# Nanobody mutants against the transcriptional regulator MraZ

Target, MraZ from Betaproteobacteria: MIGGVSILSLDSKGRLAIPAKHRETLLSAFGHKLVVTLESQDHLLLYPEPNWRPVEARLLALPTGNPTLKRYQRLVLGHAETLEMDSAGRVLLPARLRELTALDKDVALVGMGNRFELWNAEEWDSQTADALAIDQADLAQHLGDFTL

Starting nanobody, numbered sequentially along the chain: QVQLQESGGGLVQAGGSLRLSCAASGHTILIRAMGWFRQAPGKEREFVGAIKWSSGTTSYADSVKDRFTISRDNAKNTVYLEMNNLKPEDTAVYYCAASLKVGRLYSGPDEYHYWGQGTQVTVSS

The two are predicted to dock like this:
């Protein structure tokens, strides 16, 4: 299970050093390949390659006659790129994907179970502030019976 | 480059309502926030409110809070300013602006990179 938040810096070439705790999990369970893409301007998605394959299959199965779904498919599949960790545990993020999500120097690597999200760190702070401000009554209405 | 076009301005009686639109075109994928500003004759440009492009989170100046609402139509790359319970002091040229900066919603005009030409709103007694 991929979890936790790490605040990191990209190097001048746009490489992300995967934290040691995640490198051990990735290499032992998933291998050295990751797939990067996006579904919005807010953050990149970064999957261990084995976790990407079922997602890719579901994306390919979307109804091709629906133009909204085709645009979504084009966004997510069209930008998907396989990355390999180097011997220092770094991956090179594609320049276009960094531009689209405003990744520059400081980034937040966020574990989301089967994948990471990679955010501009200032944007992540803004998202965290928004989440902490959620109206508790409104949240309870959406959660139903769920509790931590 | 980003182009912004406001519309919907006009003359309205005090207590009335008006809805402004701002359509964005060009390289809109880089926009992070949209803001509304206004400028009355002889005064400096004043922040009205802003909306985060992706999340829809809004922020408003105190003078318009509870009367004005900003929203976005994602399909049309358009933001709206819905103005209710208008007062004569709301009379101004209203400008739409776009920011490329990440993070919080900014109220300073220096934080906005693209501007519309403005639309006149006149509130009569």
């Amino acid at each position: 299970m991929i979890g936790g938040v790490s605040i990191l810096s990209l190097d001048s070439k746009g490489r992300l050093a995967i934290p040691a705790k995640h490198r051990e999990t990735l290499l032992s369970a998933f291998g050295h390949k990751l797939v990067v893409t996006l579904e919005s301007q807010d953050h990149l998605l970064l999957y261990p390659e084995p976790n990407w394959r079922p997602v890719e299959a579901r994306l390919l199965a979307l109804p091709t006659g629906n133009p909204t779904l085709k645009r979504y498919q084009r966004l997510v599949l069209g930008h998907a790129e396989t990355l390999e960790m180097d011997s220092a545990g770094r991956v090179l993020l594609p320049a276009r994907l960094r531009e689209l999500t405003a990744l520059d120097k400081d980034v937040a690597l966020v574990g989301m179970g089967n994948r990471f999200e990679l955010w501009n760190a200032e944007e992540w702070d803004s998202q965290t502030a928004d989440a902490l401000a959620i109206d508790q009554a409104d949240l309870a209405q959406h959660l139903g019976d769920f509790t931590l | 480059q980003v182009q912004l076009q406001e519309s919907g301005g006009g003359l309205v009686q005090a207590g009335g309502s008006l809805r402004l639109s701002c359509a964005a075109s060009g390289h809109t994928i880089l926009i992070r926030a949209m803001g509304w500003f206004r400028q009355a004759p002889g005064k400096e440009r004043e922040f009205v409110g802003a909306i985060k492009w992706s999340s829809g989170t809004t922020s408003y100046a105190d003078s318009v809070k509870d009367r004005f609402t900003i929203s976005r139509d994602n399909a049309k790359n358009t933001v709206y300013l819905e103005m209710n319970n208008l007062k004569p002091e709301d009379t101004a040229v209203y400008y739409c602006a776009a920011s490329l900066k990440v993070g919080r919603l900014y109220s300073g005009p220096d934080e906005y990179h693209y501007w519309g030409q403005g639309t006149q709103v006149t509130v009569s007694s």

All structures, and all gains, losses or ties in binding, were computed rather than measured.

Mutant 1. Valine was put in place of Thr57, a CDR2 residue that hydrogen-bonded to and packed against the target's Asp130. The mutant was predicted to bind about as tightly as the parent sequence, which was retained. Valine, similar in shape but lacking a hydroxyl, kept only the packing, while the nanobody's Lys52 gained a salt bridge to Asp130. That pairing may have offset the lost hydrogen bond.

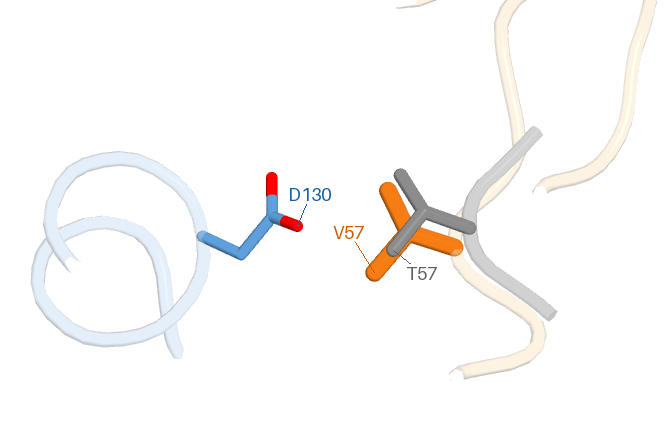
Valine in place of Thr57 near Asp130, with the old side chain gray, the new one orange and the target's residues blue. The close-ups each come from a single predicted structure, whose polar contacts are dashed; the text counts only contacts that most of the models share.

Mutant 2. Tyrosine took the place of Arg104 in CDR3, which only grazed the target's Ser126. Predicted binding was essentially unchanged, and the mutation was not kept. The ring packed against Ser126, and the nanobody's Tyr106 gained a hydrogen bond to the target's Glu122. The arginine's charge was apparently dispensable, and the new contacts brought no net benefit.

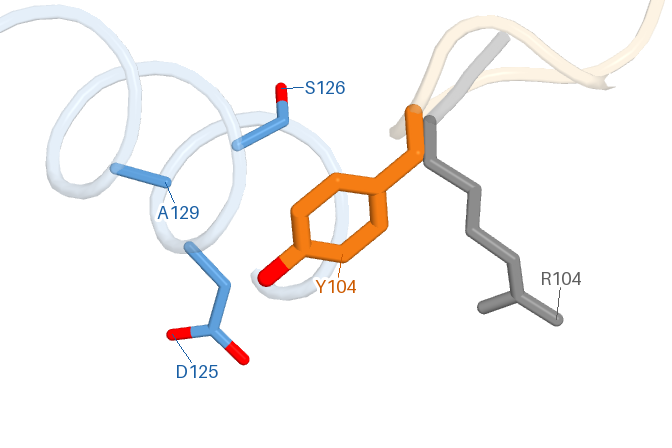
Tyrosine in place of Arg104, with the target's Asp125, Ser126 and Ala129.

Mutant 3. This mutant had leucine in place of Gly103, whose backbone in CDR3 hydrogen-bonded to the target's Glu123. It was predicted to bind far more weakly and was discarded. It could not be placed reliably on MraZ. Glycine can lie very close to a helix and adopt backbone angles unfavorable to other residues, so a side chain here probably crowded the target or distorted the loop.

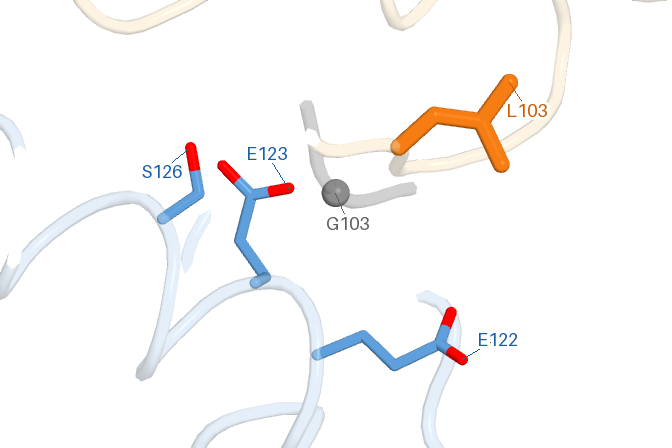
Leucine in place of Gly103, laid onto the parent's pose beside the target's Glu122, Glu123 and Ser126.

Mutant 4. CDR3 received threonine in place of Val102 and lysine in place of Arg104. The valine had packed against the target's Asn120, and the arginine had brushed Ser126. The pair was predicted to bind more weakly, and the parent sequence stood. No dependable model of the complex emerged. A hydroxyl at a packing position is a possible cause, given that Arg104 had already proved replaceable, but neither mutation was tested alone.

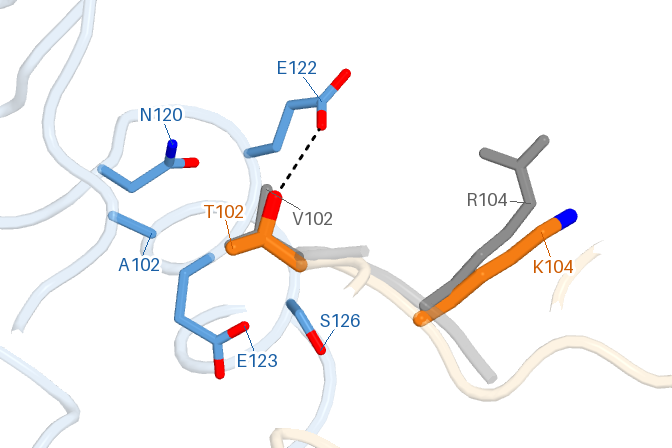
Threonine in place of Val102 and lysine in place of Arg104, with the target's Ala102, Asn120, Glu122, Glu123 and Ser126.

Mutant 5. Lysine was introduced in place of Arg32 in CDR1. The arginine hydrogen-bonded to the backbone of the target's Gln41 and Leu100 and also packed against Gln41. Much weaker binding was predicted, so the mutation was dropped. The mutant's position on the target was uncertain. Positive charge alone was evidently insufficient: arginine's broad guanidinium group can bridge separate backbone carbonyls, which lysine's single amino group probably could not match.

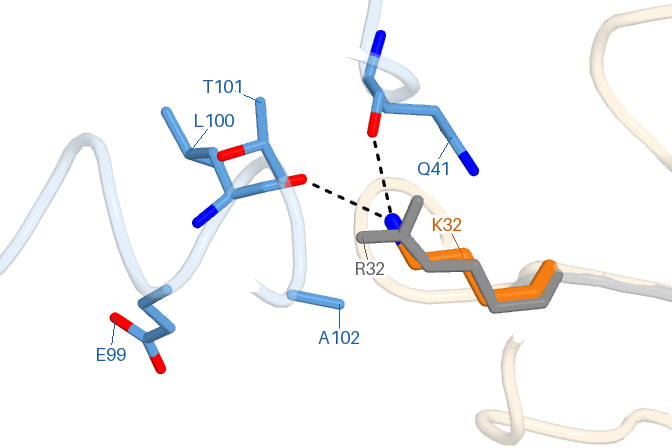
Lysine in place of Arg32, with the target's Gln41 and Glu99 through Ala102.

Mutant 6. Leucine in place of Ile29 was combined with tyrosine in place of Gly103. Ile29, in CDR1, packed on the target's Leu100 and made a backbone hydrogen bond to Gln41, while Gly103 bonded to Glu123. This mutant was predicted to bind more weakly and was set aside. Its binding mode was unresolved. Loss of the glycine was a plausible cause, as in mutant 3, although the contribution of Leu29 could not be separated out.

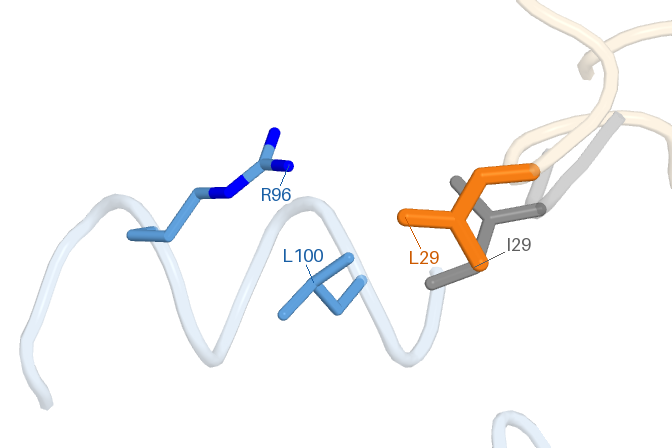
Leucine in place of Ile29, with the target's Arg96 and Leu100.

Mutant 7. Threonine was put in place of Ser107, a CDR3 residue with no lasting contact with MraZ. The mutant was predicted to bind more tightly and became the parent sequence. Thr107 also stayed clear of the target, but contacts shifted elsewhere. The nanobody's Leu30 now packed on Glu99 and Leu100, and its Arg32 packed on the target's Ala102 instead of Gln41. The hydrogen bonds from Ile29 to Gln41 and from Thr57 to Asp130 were lost. The effect was presumably indirect, perhaps through the shape of CDR3.

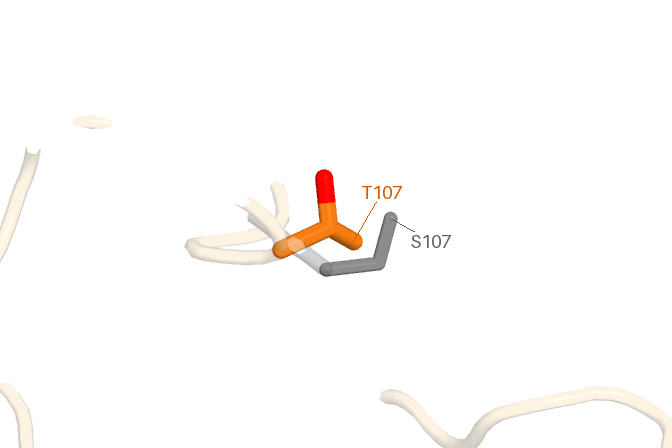
Threonine in place of Ser107, with no target residue near enough to be drawn.

Mutant 8. The mutations were isoleucine in place of Ser54 and leucine in place of Val102. Ser54, in CDR2, hydrogen-bonded to the target's Asp42 and packed on Gln41, and Val102 by now rested against Asn120, Glu122 and Glu123. Together they were predicted to make the nanobody bind far more weakly, and neither was kept. No convincing complex was found. Isoleucine removed a hydroxyl suited to aspartate, and both mutations added bulk against polar residues, so either could have been responsible.

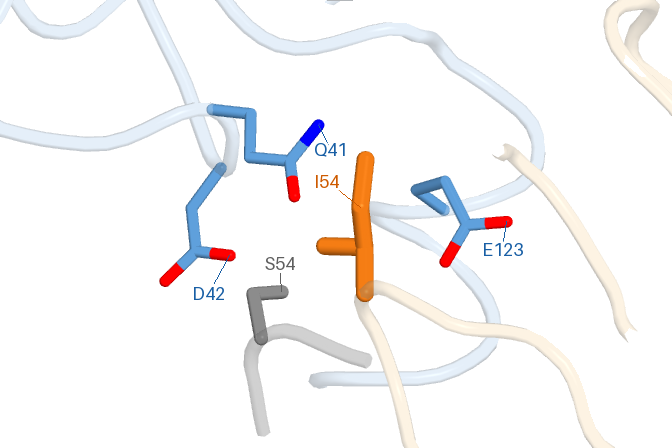
Isoleucine in place of Ser54, with the target's Gln41, Asp42 and Glu123.

Mutant 9. Glutamate in place of Arg32 was paired with tryptophan in place of Arg104. Arg32 bonded to the backbone of the target's Gln41 and Leu100 and packed on its Ala102, whereas Arg104 only skimmed Glu122, Ser126 and Ala129. Predicted binding fell steeply, leaving the parent sequence unchanged. The mutant had no well-defined position on MraZ. Glutamate cannot donate hydrogen bonds to carbonyls, and losing two arginines probably suited this acidic surface poorly, but the two effects were not isolated.

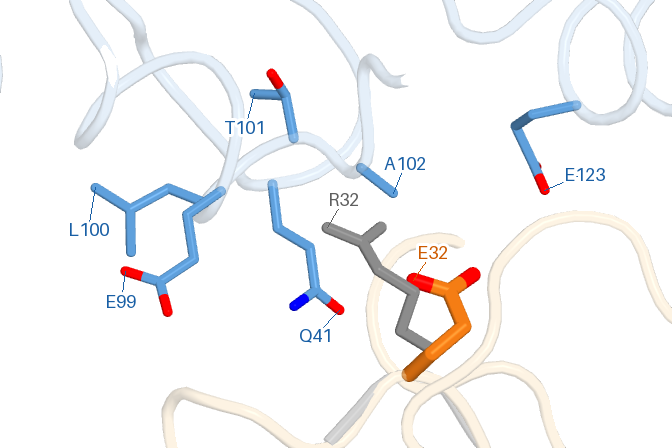
Glutamate in place of Arg32, laid onto the parent's pose with the target's Gln41, Glu99 through Ala102, and Glu123.

Mutant 10. Isoleucine alone was tried in place of Arg32, with its bonds to the target's backbone at Gln41 and Leu100 and its packing on the target's Ala102. This mutant was also predicted to bind far more weakly and was rejected. Its placement was again unreliable. With lysine, glutamate and isoleucine all faring badly, the site appeared to need arginine's combination of reach and multiple hydrogen-bond donors.

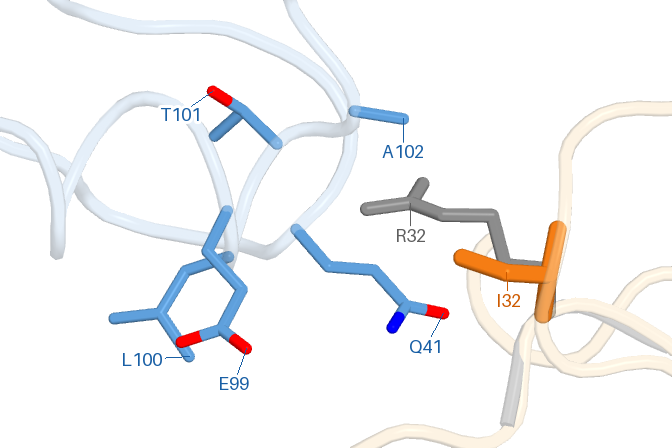
Isoleucine in place of Arg32, laid onto the parent's pose with the target's Gln41 and Glu99 through Ala102.

Mutant 11. Proline went in place of Val102, which packed on the target's Asn120, Glu122 and Glu123. Tighter binding was predicted, and the mutant was adopted as the parent sequence. Proline packed on the target's Ala102 and Asn120, and the neighboring Gly103 regained its backbone hydrogen bond to Glu123. The compact, nonpolar ring may have fitted the site while holding CDR3 in a favorable shape, a restraint that neither threonine nor leucine would have supplied.

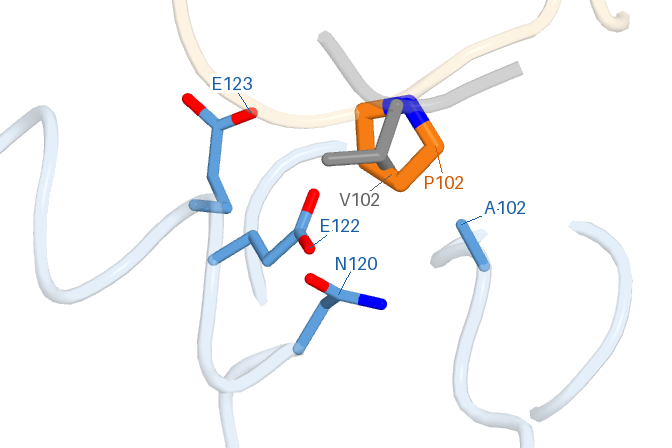
Proline in place of the nanobody's Val102, with the target's Ala102, Asn120, Glu122 and Glu123.

Mutant 12. Isoleucine was put in place of Leu30, a CDR1 residue packed against the target's Glu99. The mutant was predicted to bind more weakly and was not carried forward. Ile30 made only a glancing contact with Glu99. Isoleucine branches closer to the backbone than leucine does, which probably left less of its bulk within reach of the target's helix.

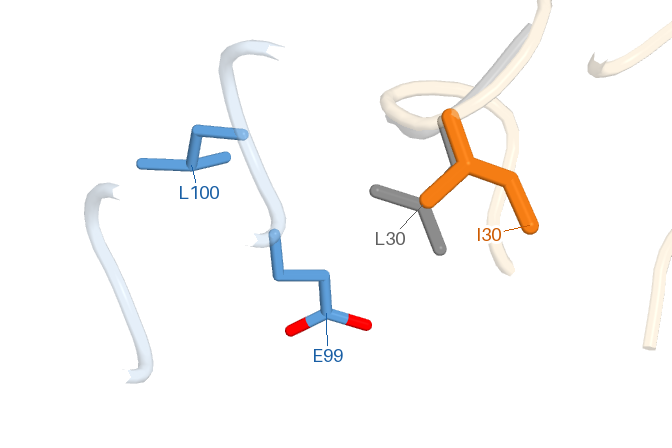
Isoleucine in place of Leu30, with the target's Glu99 and Leu100.

Mutant 13. CDR2 received threonine in place of Ser55 and valine in place of Thr57. Ser55 had no consistent target contact, and Thr57 at this stage only brushed Asp130. The double mutant was predicted to bind more tightly and became the parent sequence. Val57 packed on Asp130, Thr55 lightly touched the target's Asp42 and Gln127, and the backbone of Gly103 gained a hydrogen bond to Ser126. Val57 alone had been neutral in mutant 1, but on a different parent, so the gain could not be assigned to either mutation.

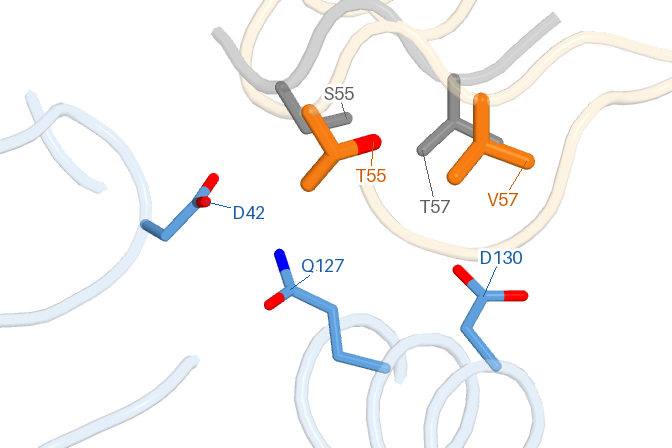
Threonine in place of Ser55 and valine in place of Thr57, with the target's Asp42, Gln127 and Asp130.

Mutant 14. Tyrosine in place of Leu30 was combined with aspartate in place of Ser99. Leu30 packed on the target's Glu99 and Leu100, while the nanobody's Ser99, in CDR3, had no persistent contact. Predicted binding stayed about level, and the parent sequence was kept. Tyr30 packed on Glu99 and hydrogen-bonded to the target's Arg96, and Asp99 remained away from MraZ. Packing on Leu100 by positions 29 and 30 was lost, as was that of Arg32 on the target's Thr101, which may have cancelled the new bond.

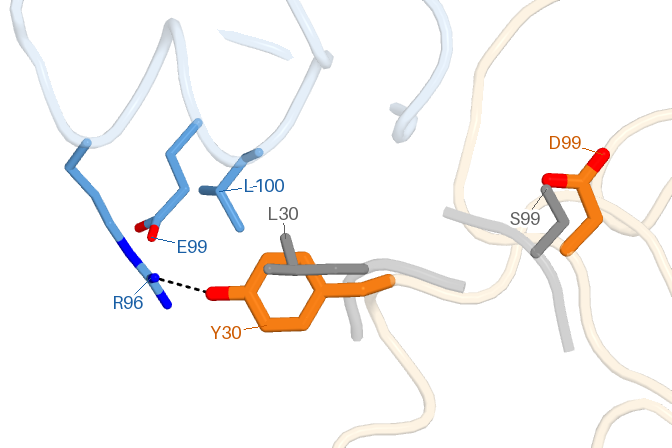
Tyrosine in place of Leu30 and aspartate in place of Ser99, with the target's Arg96, Glu99 and Leu100.

Mutant 15. Tyrosine in place of Leu30 was next paired with glutamate in place of Asp110. The leucine lay against the target's Glu99 and Leu100, and Asp110, in CDR3, made no stable contact. The mutant was predicted to bind about as well as the parent sequence and did not replace it. Glu110 did not engage the target. Tyr30 again bonded to Arg96 and packed on Glu99, and neither it nor Ile29 packed on Leu100, suggesting the same even trade.

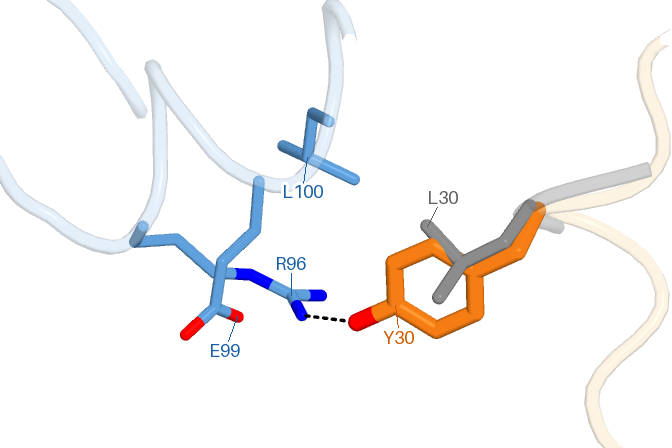
Tyrosine in place of Leu30, with the target's Arg96, Glu99 and Leu100.

Mutant 16. Valine was put in place of Ile29, which packed on the target's Leu100. No clear change in binding was predicted, and isoleucine was retained. Val29 kept the packing and made a backbone hydrogen bond to the target's Gln41. The smaller branched side chain seemed sufficient for this hydrophobic contact.

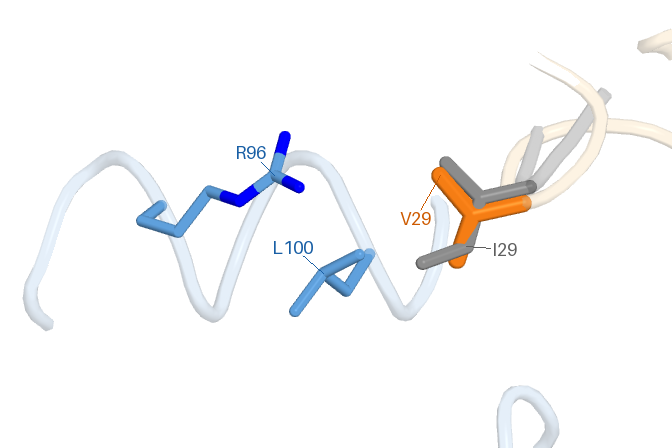
Valine in place of Ile29, with the target's Arg96 and Leu100.

The best design was mutant 13, carrying Thr55, Val57, Pro102 and Thr107. It was predicted to bind far more tightly than the starting nanobody, with moderate confidence in the modelled interface.

Final nanobody: QVQLQESGGGLVQAGGSLRLSCAASGHTILIRAMGWFRQAPGKEREFVGAIKWSTGVTSYADSVKDRFTISRDNAKNTVYLEMNNLKPEDTAVYYCAASLKPGRLYTGPDEYHYWGQGTQVTVSS

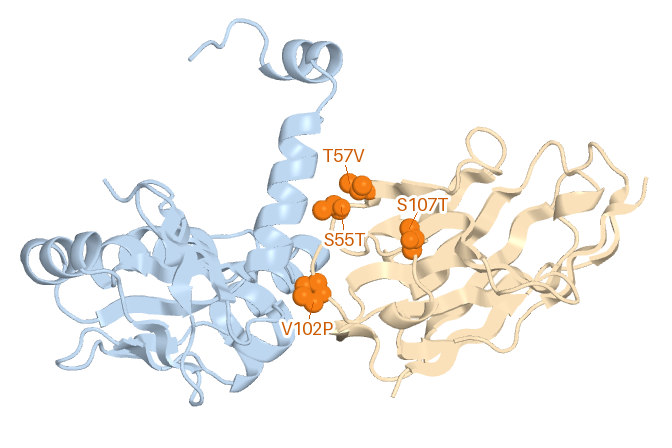
The final complex, with MraZ pale blue, the nanobody pale orange and the side chains that differ from the start as orange spheres.

In CDR1, the predictions favored arginine at position 32, bonding to the target's backbone at Gln41 and Leu100, with the backbone of Ile31 also holding Gln41. Beside these, they favored isoleucine or valine at 29 against the target's Leu100, and leucine at 30 against Glu99 and Leu100. Tyrosine at 30 appeared to be an even exchange.

Along the target's helix from Glu122 to Asp130, the best model used Lys52 for a salt bridge to Glu123 and a hydrogen bond to Ser126, with the backbone of Gly103 bonding to the same two residues. Ser54 supplied a small hydroxyl side chain for the nearby Asp42. The predictions also favored proline at 102 against the target's Ala102 and Asn120, Thr55 together with Val57 near Asp130, and Thr107 outside the interface.

They argued most clearly against replacing Arg32, even with lysine, against bulky side chains at 103, and against isoleucine at 30. Isoleucine at 54 and threonine or leucine at 102 also warranted caution, although each was seen only in a double mutant.